Nanobody variants against a Haloferacaceae STAS/SEC14 domain-containing protein

The target was a STAS/SEC14 domain-containing protein from Haloferacaceae, possibly one domain of it: MSADVYRYGIVDGVAVFDLTEFEISGDTLLEEFFGTVQNVFVRPDVTASVFVLGDEGGISKRFFQRFDFLVSRIEGYEIGRVALVGPSAKQVALRGRFRGSDVIVETPETPQEAMDWARA

Starting nanobody, numbered sequentially like the target: DVQLVESGGGLVQAGGSLRLSCAASGFTFSDSNLYWGRQAPGKGREWVSGIVVSFGDTAYASSVKGRFTISRDNAKNTLYLQMNNLKPEDTALYYCAKRKGYGTRDAYWGQGTQVTVSS

The two are predicted to dock like this:
């Protein structure tokens, strides 16, 4: 098994996904990653999430497709808040995918700001 | 008003199976996300499995994935946990749960049913 290039943790009800070294311009571990996200989001002790995006590369069509699938289910998981941290182009691109959702989405500048906001 | 009553626990040898039930009342069962958790002796409560009302999505803690199956029967207002290939580390008091609201960690919990797996 190759080394895991994404990391996550749950702190005070917030699921934090560190994608700073995770390649979202390709497809190799996307199904595993989104499976992990679903498994975490179903948990009753998780009410919010933070995604920390990497500085390099773009976002693949497959990543957008899987992200849209997640967003279509996110209210059913009872996740109320999502923070996106990273380059503003990625923040704008992914925030736009929440159009029409009741989930509150923010784009803080730092992971600590995102954490502080998400757990409030 | 919300009541969650677990049953089906017992003593079983390693490798065996049990099916837990959770009888629910006091809320619209078919509209609710439902969960199983457990607490081993001397340890904190941990999440085991959940089933989301939308699309029927299910999820499992890594320690039970592939061995446990969560399901629900809306006609009977009952949540189930099928536990196969049980191991001594599965020994715990098992609870079903329902979150109190959107975006909150507050939950209703049942009293639990004891599962004891002997080696």
């Amino acid at each position: 098994m190759s080394a895991d290039v994404y990391r996550y943790g749950i702190v005070d009800g917030v699921a934090v996904f560190d994608l700073t070294e995770f390649e979202i311009s390709g497809d190799t571990l996307l199904e595993e990653f989104f499976g992990t996200v679903q498994n975490v989001f179903v948990r009753p002790d998780v009410t919010a999430s933070v995604f920390v995006l990497g500085d390099e590369g773009g976002i693949s069509k497959r990543f957008f497709q899987r992200f849209d699938f997640l967003v279509s289910r996110i209210e059913g998981y009872e996740i109320g808040r999502v923070a996106l941290v990273g380059p503003s182009a990625k923040q704008v691109a992914l925030r736009g995918r929440f159009r029409g959702s009741d989930v509150i989405v923010e784009t803080p500048e730092t992971p600590q700001e995102a954490m502080d906001w998400a757990r409030a | 008003d919300v009541q969650l009553v677990e049953s089906g626990g017992g003593l079983v040898q390693a490798g065996g199976s049990l099916r837990l039930s959770c009888a629910a009342s006091g809320f619209t069962f078919s509209d609710s996300n439902l969960y199983w958790g457990r607490q081993a002796p001397g340890k904190g409560r941990e999440w085991v499995s959940g089933i989301v009302v939308s699309f029927g999505d299910t999820a499992y803690a890594s320690s039970v994935k592939g061995r446990f199956t969560i399901s629900r029967d809306n006609a009977k207002n009952t949540l189930y946990l099928q536990m196969n290939n049980l191991k001594p580390e599965d020994t715990a008091l098992y609870y079903c749960a329902k979150r109190k609201g959107y975006g909150t960690r507050d939950a209703y919990w049942g009293q639990g049913t004891q599962v004891t797996v002997s080696s």

Every structure and outcome here reflects a prediction model's reading of the interface, and none was measured in a lab.

In trial 1, the model suggested that N33E left affinity far lower than that of the starting design, the first incumbent. In CDR1, N33 had hydrogen-bonded to the backbone of target G76, and the variant had no reliable pose. Glutamate cannot donate a hydrogen bond as asparagine does, and its charge may also have been unwelcome near target E78.

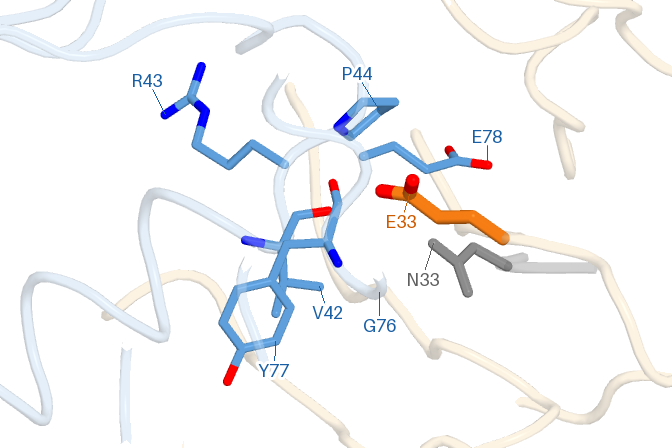
N33E laid onto the incumbent's pose near target G76 and E78, with the old side chain gray, the new one orange and target residues blue. Here and below, any dashes link polar atoms that lie close in one sampled model; the text goes by what most predictions agree on, which may be fewer bonds.

Per the model, V52W in trial 2 probably impaired recognition severely. The CDR2 valine had rested against target V42 and Y77, whereas the tryptophan variant could not be placed with confidence. This hydrophobic patch likely lacked room for so large a ring.

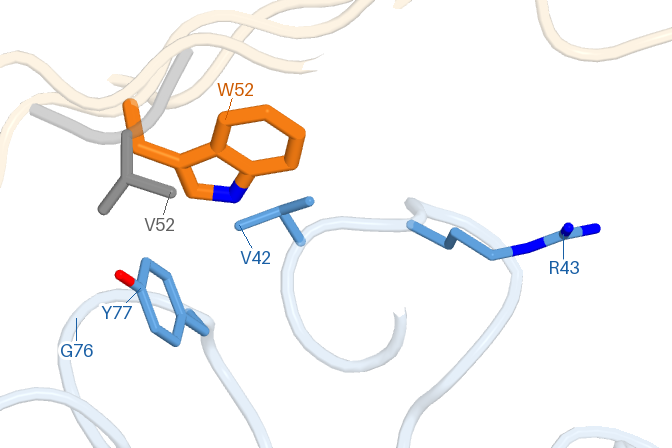
V52W beside target V42, G76 and Y77.

Trial 3, I51R+V52L, was annotated as reducing predicted affinity. Binder I51 had only grazed target V42, and arginine found no lasting partner, while L52 kept the valine's contacts with target V42 and Y77. Extra bulk at 52 would fit the tryptophan result, but the new charge at 51 could equally have been responsible.

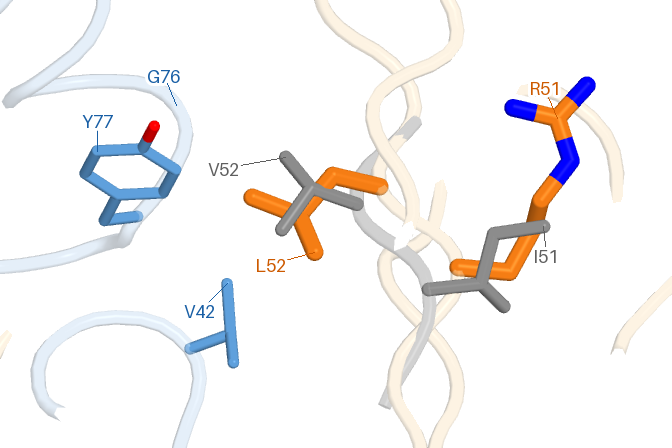
I51R+V52L with target V42, G76 and Y77.

With Y102M in trial 4, the predicted association seemed to hold. The CDR3 tyrosine had lain against target E75, E78 and G80 and hydrogen-bonded to the I79 backbone. Methionine gave up that bond and the E75 contact but covered target E78, I79, G80, D102 and V103, apparently an even trade. The incumbent kept its tyrosine.

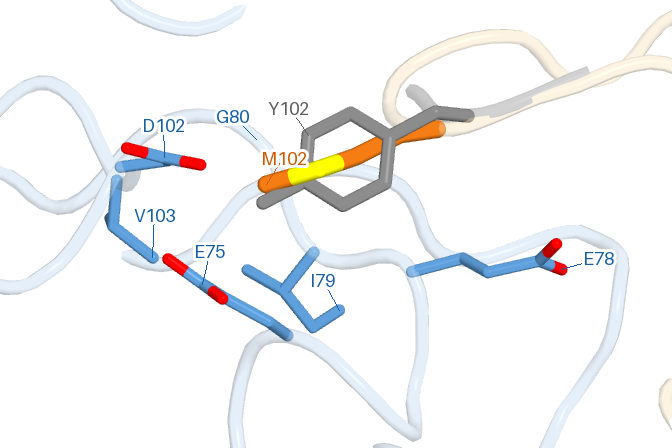
Y102M among target E75, E78, I79, G80, D102 and V103.

The bottom line on trial 5, D57W+R105T, was much poorer predicted binding. Binder D57 had formed a salt bridge with target R73 and a hydrogen bond with Y77, while binder R105 had leaned on target D12, G13 and D45. No dependable pose emerged. Both mutations removed a charge that complemented the nearby target surface, so either could have done the damage.

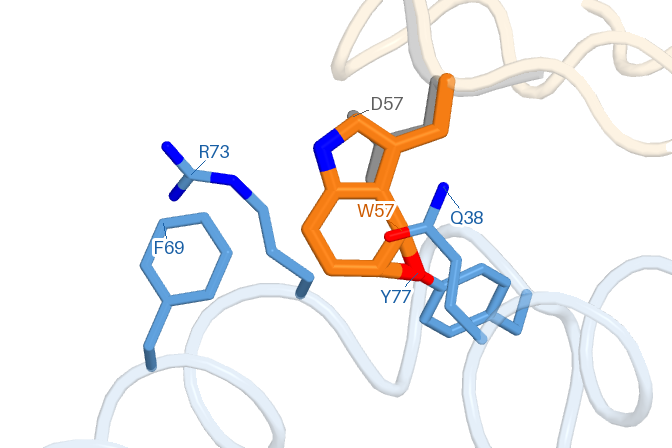
D57W near target Q38, R73 and Y77.

When it came to S54G+R99Q in trial 6, modelled binding got far worse. Binder S54 had merely brushed target G76, but R99 in CDR3 had hydrogen-bonded to the backbones of target R43, P44, V46 and E78 and formed a salt bridge with E78. The variant's placement was uncertain. A shorter, neutral glutamine probably could not sustain that network, though its effect was not isolated.

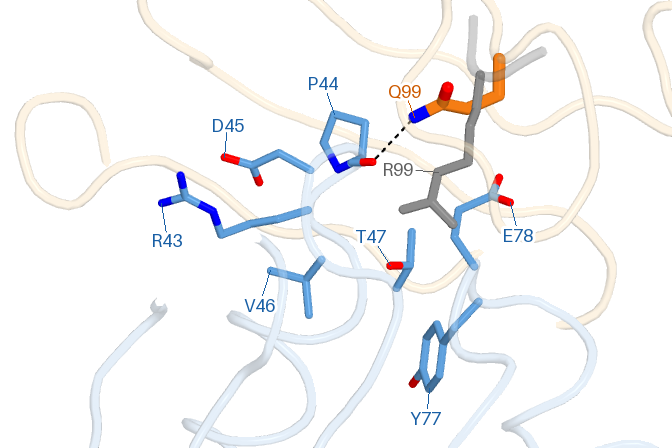
R99Q facing target R43, P44, V46 and E78.

For trial 7, the model suggested that G103R+R105I left affinity far higher than before. Binder G103 had hardly reached target T47 and E78. Arginine there lay along target E78, I79 and G80, hydrogen-bonded to the I79 backbone and formed a salt bridge with target D102, while its own backbone bonded to E78. Binder N33 also gained a hydrogen bond to target E78, whereas I105 kept only the contact with target D45. A long cation reaching an acidic loop was the likeliest explanation, although the mutations came as a pair. Both entered the new incumbent.

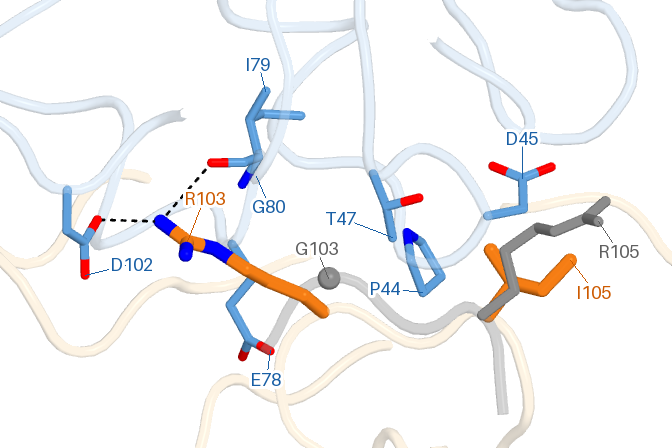
G103R+R105I with target D45, E78, I79, G80 and D102.

According to the model, T58I+R99Q in trial 8 probably impaired recognition severely. Binder T58 had only light contact with target Q38, while R99 still bonded to the backbones of target R43, P44 and V46 and paired with E78. No trustworthy pose was found. R99Q had now fared badly with different companions, which pointed toward the arginine without proving it.

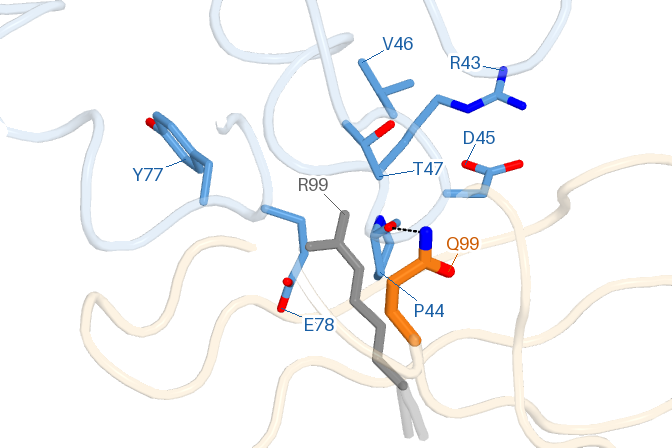
R99Q beside target R43, P44, V46 and E78.

Trial 9, A107L, was annotated as enhancing predicted affinity. The CDR3 alanine had made no consistent target contact, but leucine reached target P44, already touched by binder Y35, W47 and R99. The longer side chain presumably extended the nonpolar cover over the proline ring. This variant became the incumbent.

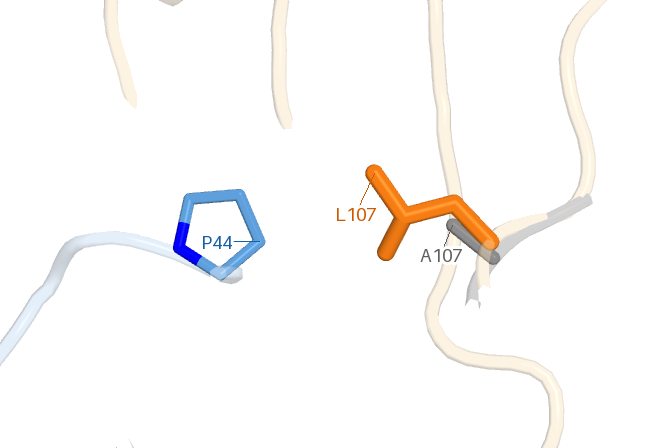
A107L next to target P44.

With T104S in trial 10, the modelled association seemed unchanged. Binder T104 had skimmed target P44 and T47, and serine skimmed only P44. The lost methyl group apparently mattered little at so marginal a contact, and the incumbent stayed.

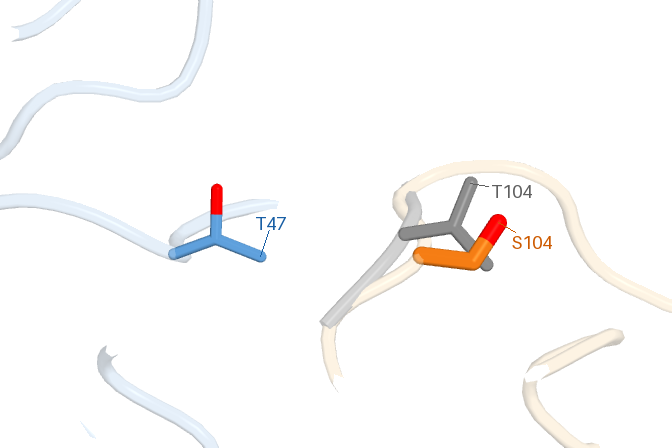
T104S next to target T47.

For A59M in trial 11, the bottom line was poorer predicted binding. The CDR2 alanine had sat against target N39 and V42. Methionine added Q38, and binder W47 picked up target V42, but hydrogen bonds disappeared between the binder's T58 backbone and target Q38, and between binder R99 and the target's P44 backbone. The larger side chain may have nudged a close-fitting surface out of place.

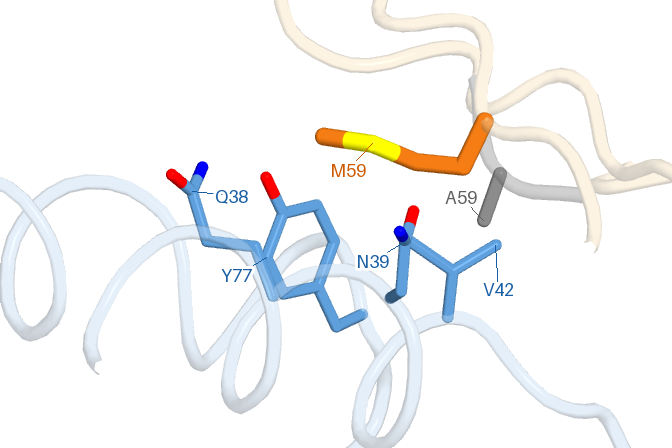
A59M against target Q38, N39 and V42.

As for Y35N in trial 12, computed binding stayed about where it was. Asparagine touched target P44 as tyrosine had. Contacts appeared between binder F55 and target G76 and between binder D57 and target Q38, while binder N33 lost its bond to target E78 and binder V52 drew away from G76. These shifts may have cancelled out, and the mutation was not carried forward.

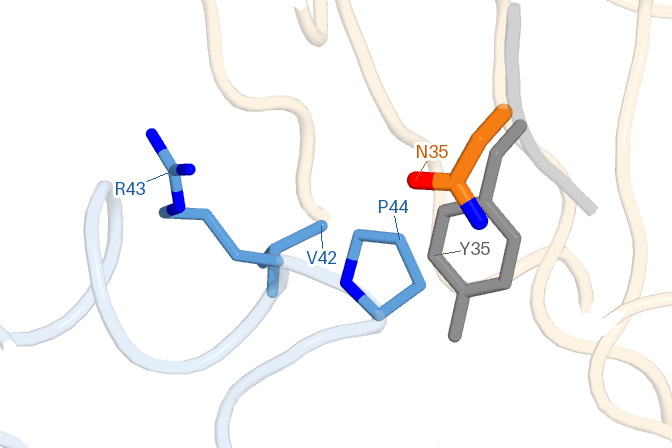
Y35N near target V42, R43 and P44.

In trial 13, the model suggested that F55N+I105R left affinity higher than before. Binder N55 met target R73 as phenylalanine had, and the restored R105 touched target G13 as well as D45. Binder R99 lost its bond to the target's P44 backbone. Arginine plausibly suited the acidic surroundings better than isoleucine, and a polar residue may have suited R73, but their shares could not be separated. The pair was carried forward.

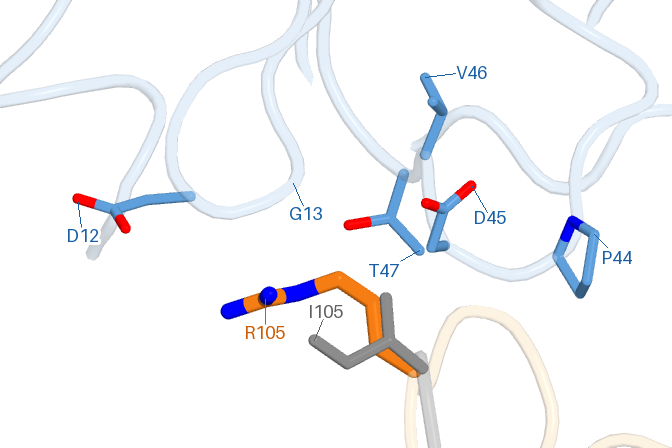
I105R among target D12, G13 and D45.

Per the model, Y35I+I51L in trial 14 probably impaired recognition. Binder position 35 still rested on target P44, position 51 still only grazed target V42, and the binder's N55 backbone gained a hydrogen bond to target R73. The contacts did not explain the decline.

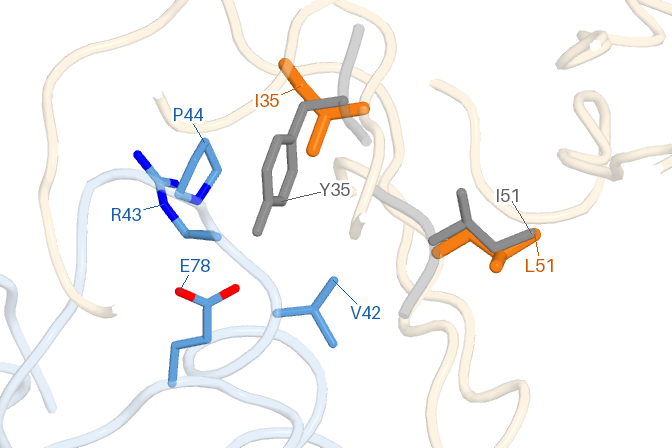
Y35I+I51L with target V42, R43 and P44.

Trial 15 repeated N33E on the current incumbent, and the annotation was a large reduction in predicted affinity. Binder N33 now bonded to both the target's G76 backbone and E78, and the variant again lacked a credible pose. Replacing a donor to E78 with another acid would be expected to turn attraction into repulsion.

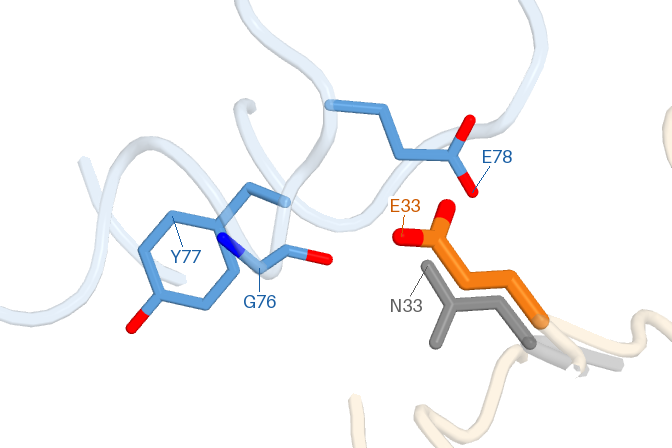
N33E laid onto the incumbent's pose beside target G76, Y77 and E78.

With R103N+R105Q in trial 16, the predicted association seemed to deteriorate. Binder N103 hydrogen-bonded to the backbones of target T47 and E78 but gave up I79, G80 and the salt bridge to D102. Binder Q105 kept target D45 and lost G13. Although binder R99 regained bonds to the target's P44 and E78 backbones, extra hydrogen bonds apparently could not replace the reach and charge of the arginines.

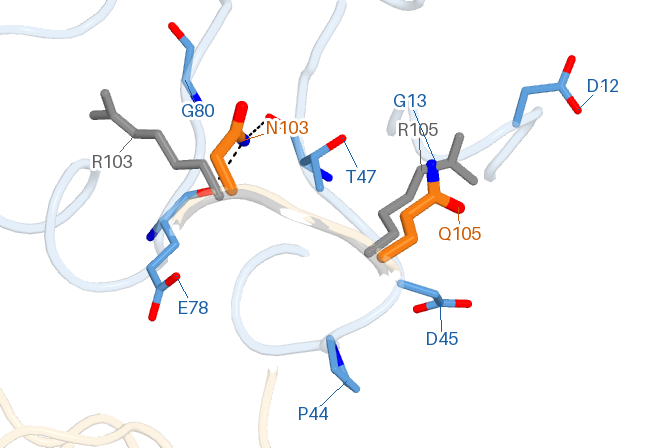
R103N+R105Q among target G13, D45, T47, E78 and G80.

When it came to Y35K+Y102F in trial 17, modelled binding got much worse. Binder K35 stayed on target P44 and bonded to the V42 backbone, while F102 touched target I79 and G80 in addition to E78. However, binder N33 traded its hydrogen bond to target E78 for simple contact. Binder R99 gained a bond to the E78 backbone but lost its bond to target R43 and its contact with P44. Lysine may have disturbed R99 by bringing another positive charge to the same loop, though a cost from losing the tyrosine hydroxyl at 102 could not be excluded.

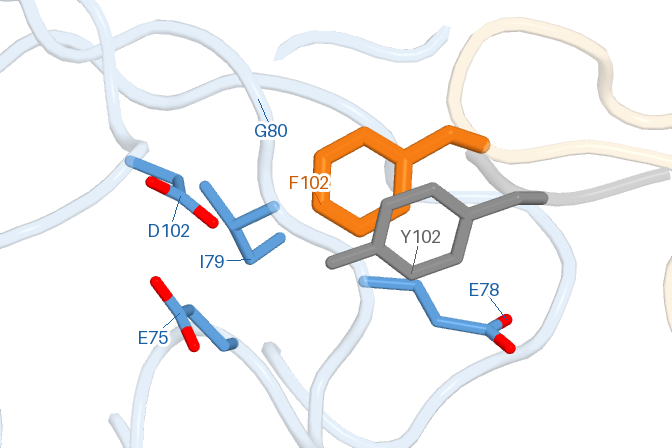
Y102F near target E78, I79 and G80.

The best design overall was the incumbent from trial 13, which differed from the start by F55N+G103R+A107L and had a confident pose and far better predicted binding: DVQLVESGGGLVQAGGSLRLSCAASGFTFSDSNLYWGRQAPGKGREWVSGIVVSNGDTAYASSVKGRFTISRDNAKNTLYLQMNNLKPEDTALYYCAKRKGYRTRDLYWGQGTQVTVSS

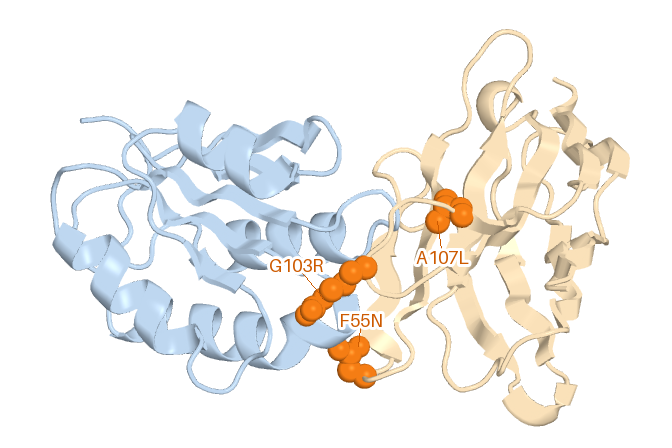
The whole final complex, with the target pale blue, the binder pale orange and the side chains of F55N+G103R+A107L as orange spheres.

Against this target, the predictions favored an arginine-rich CDR3, with R99 bonding to the target's backbone at R43 and V46, R103 running along target E78 to G80 and pairing with D102, and R105 beside target D45. That evidence came from paired mutations. Single mutations supported a neutral hydrogen-bond donor at binder 33, compact side chains at 52 and 59 against target V42, and leucine at 107 joining Y35 and W47 around target P44. The best design also kept an acidic D57 opposite target R73 and Y77.

The binder tolerated Y35N, Y102M and T104S without predicted gain. The predictions disfavored an acid at 33, bulk at 52 or 59, and the pairs that removed D57, R99 or R103 or put lysine or isoleucine at 35.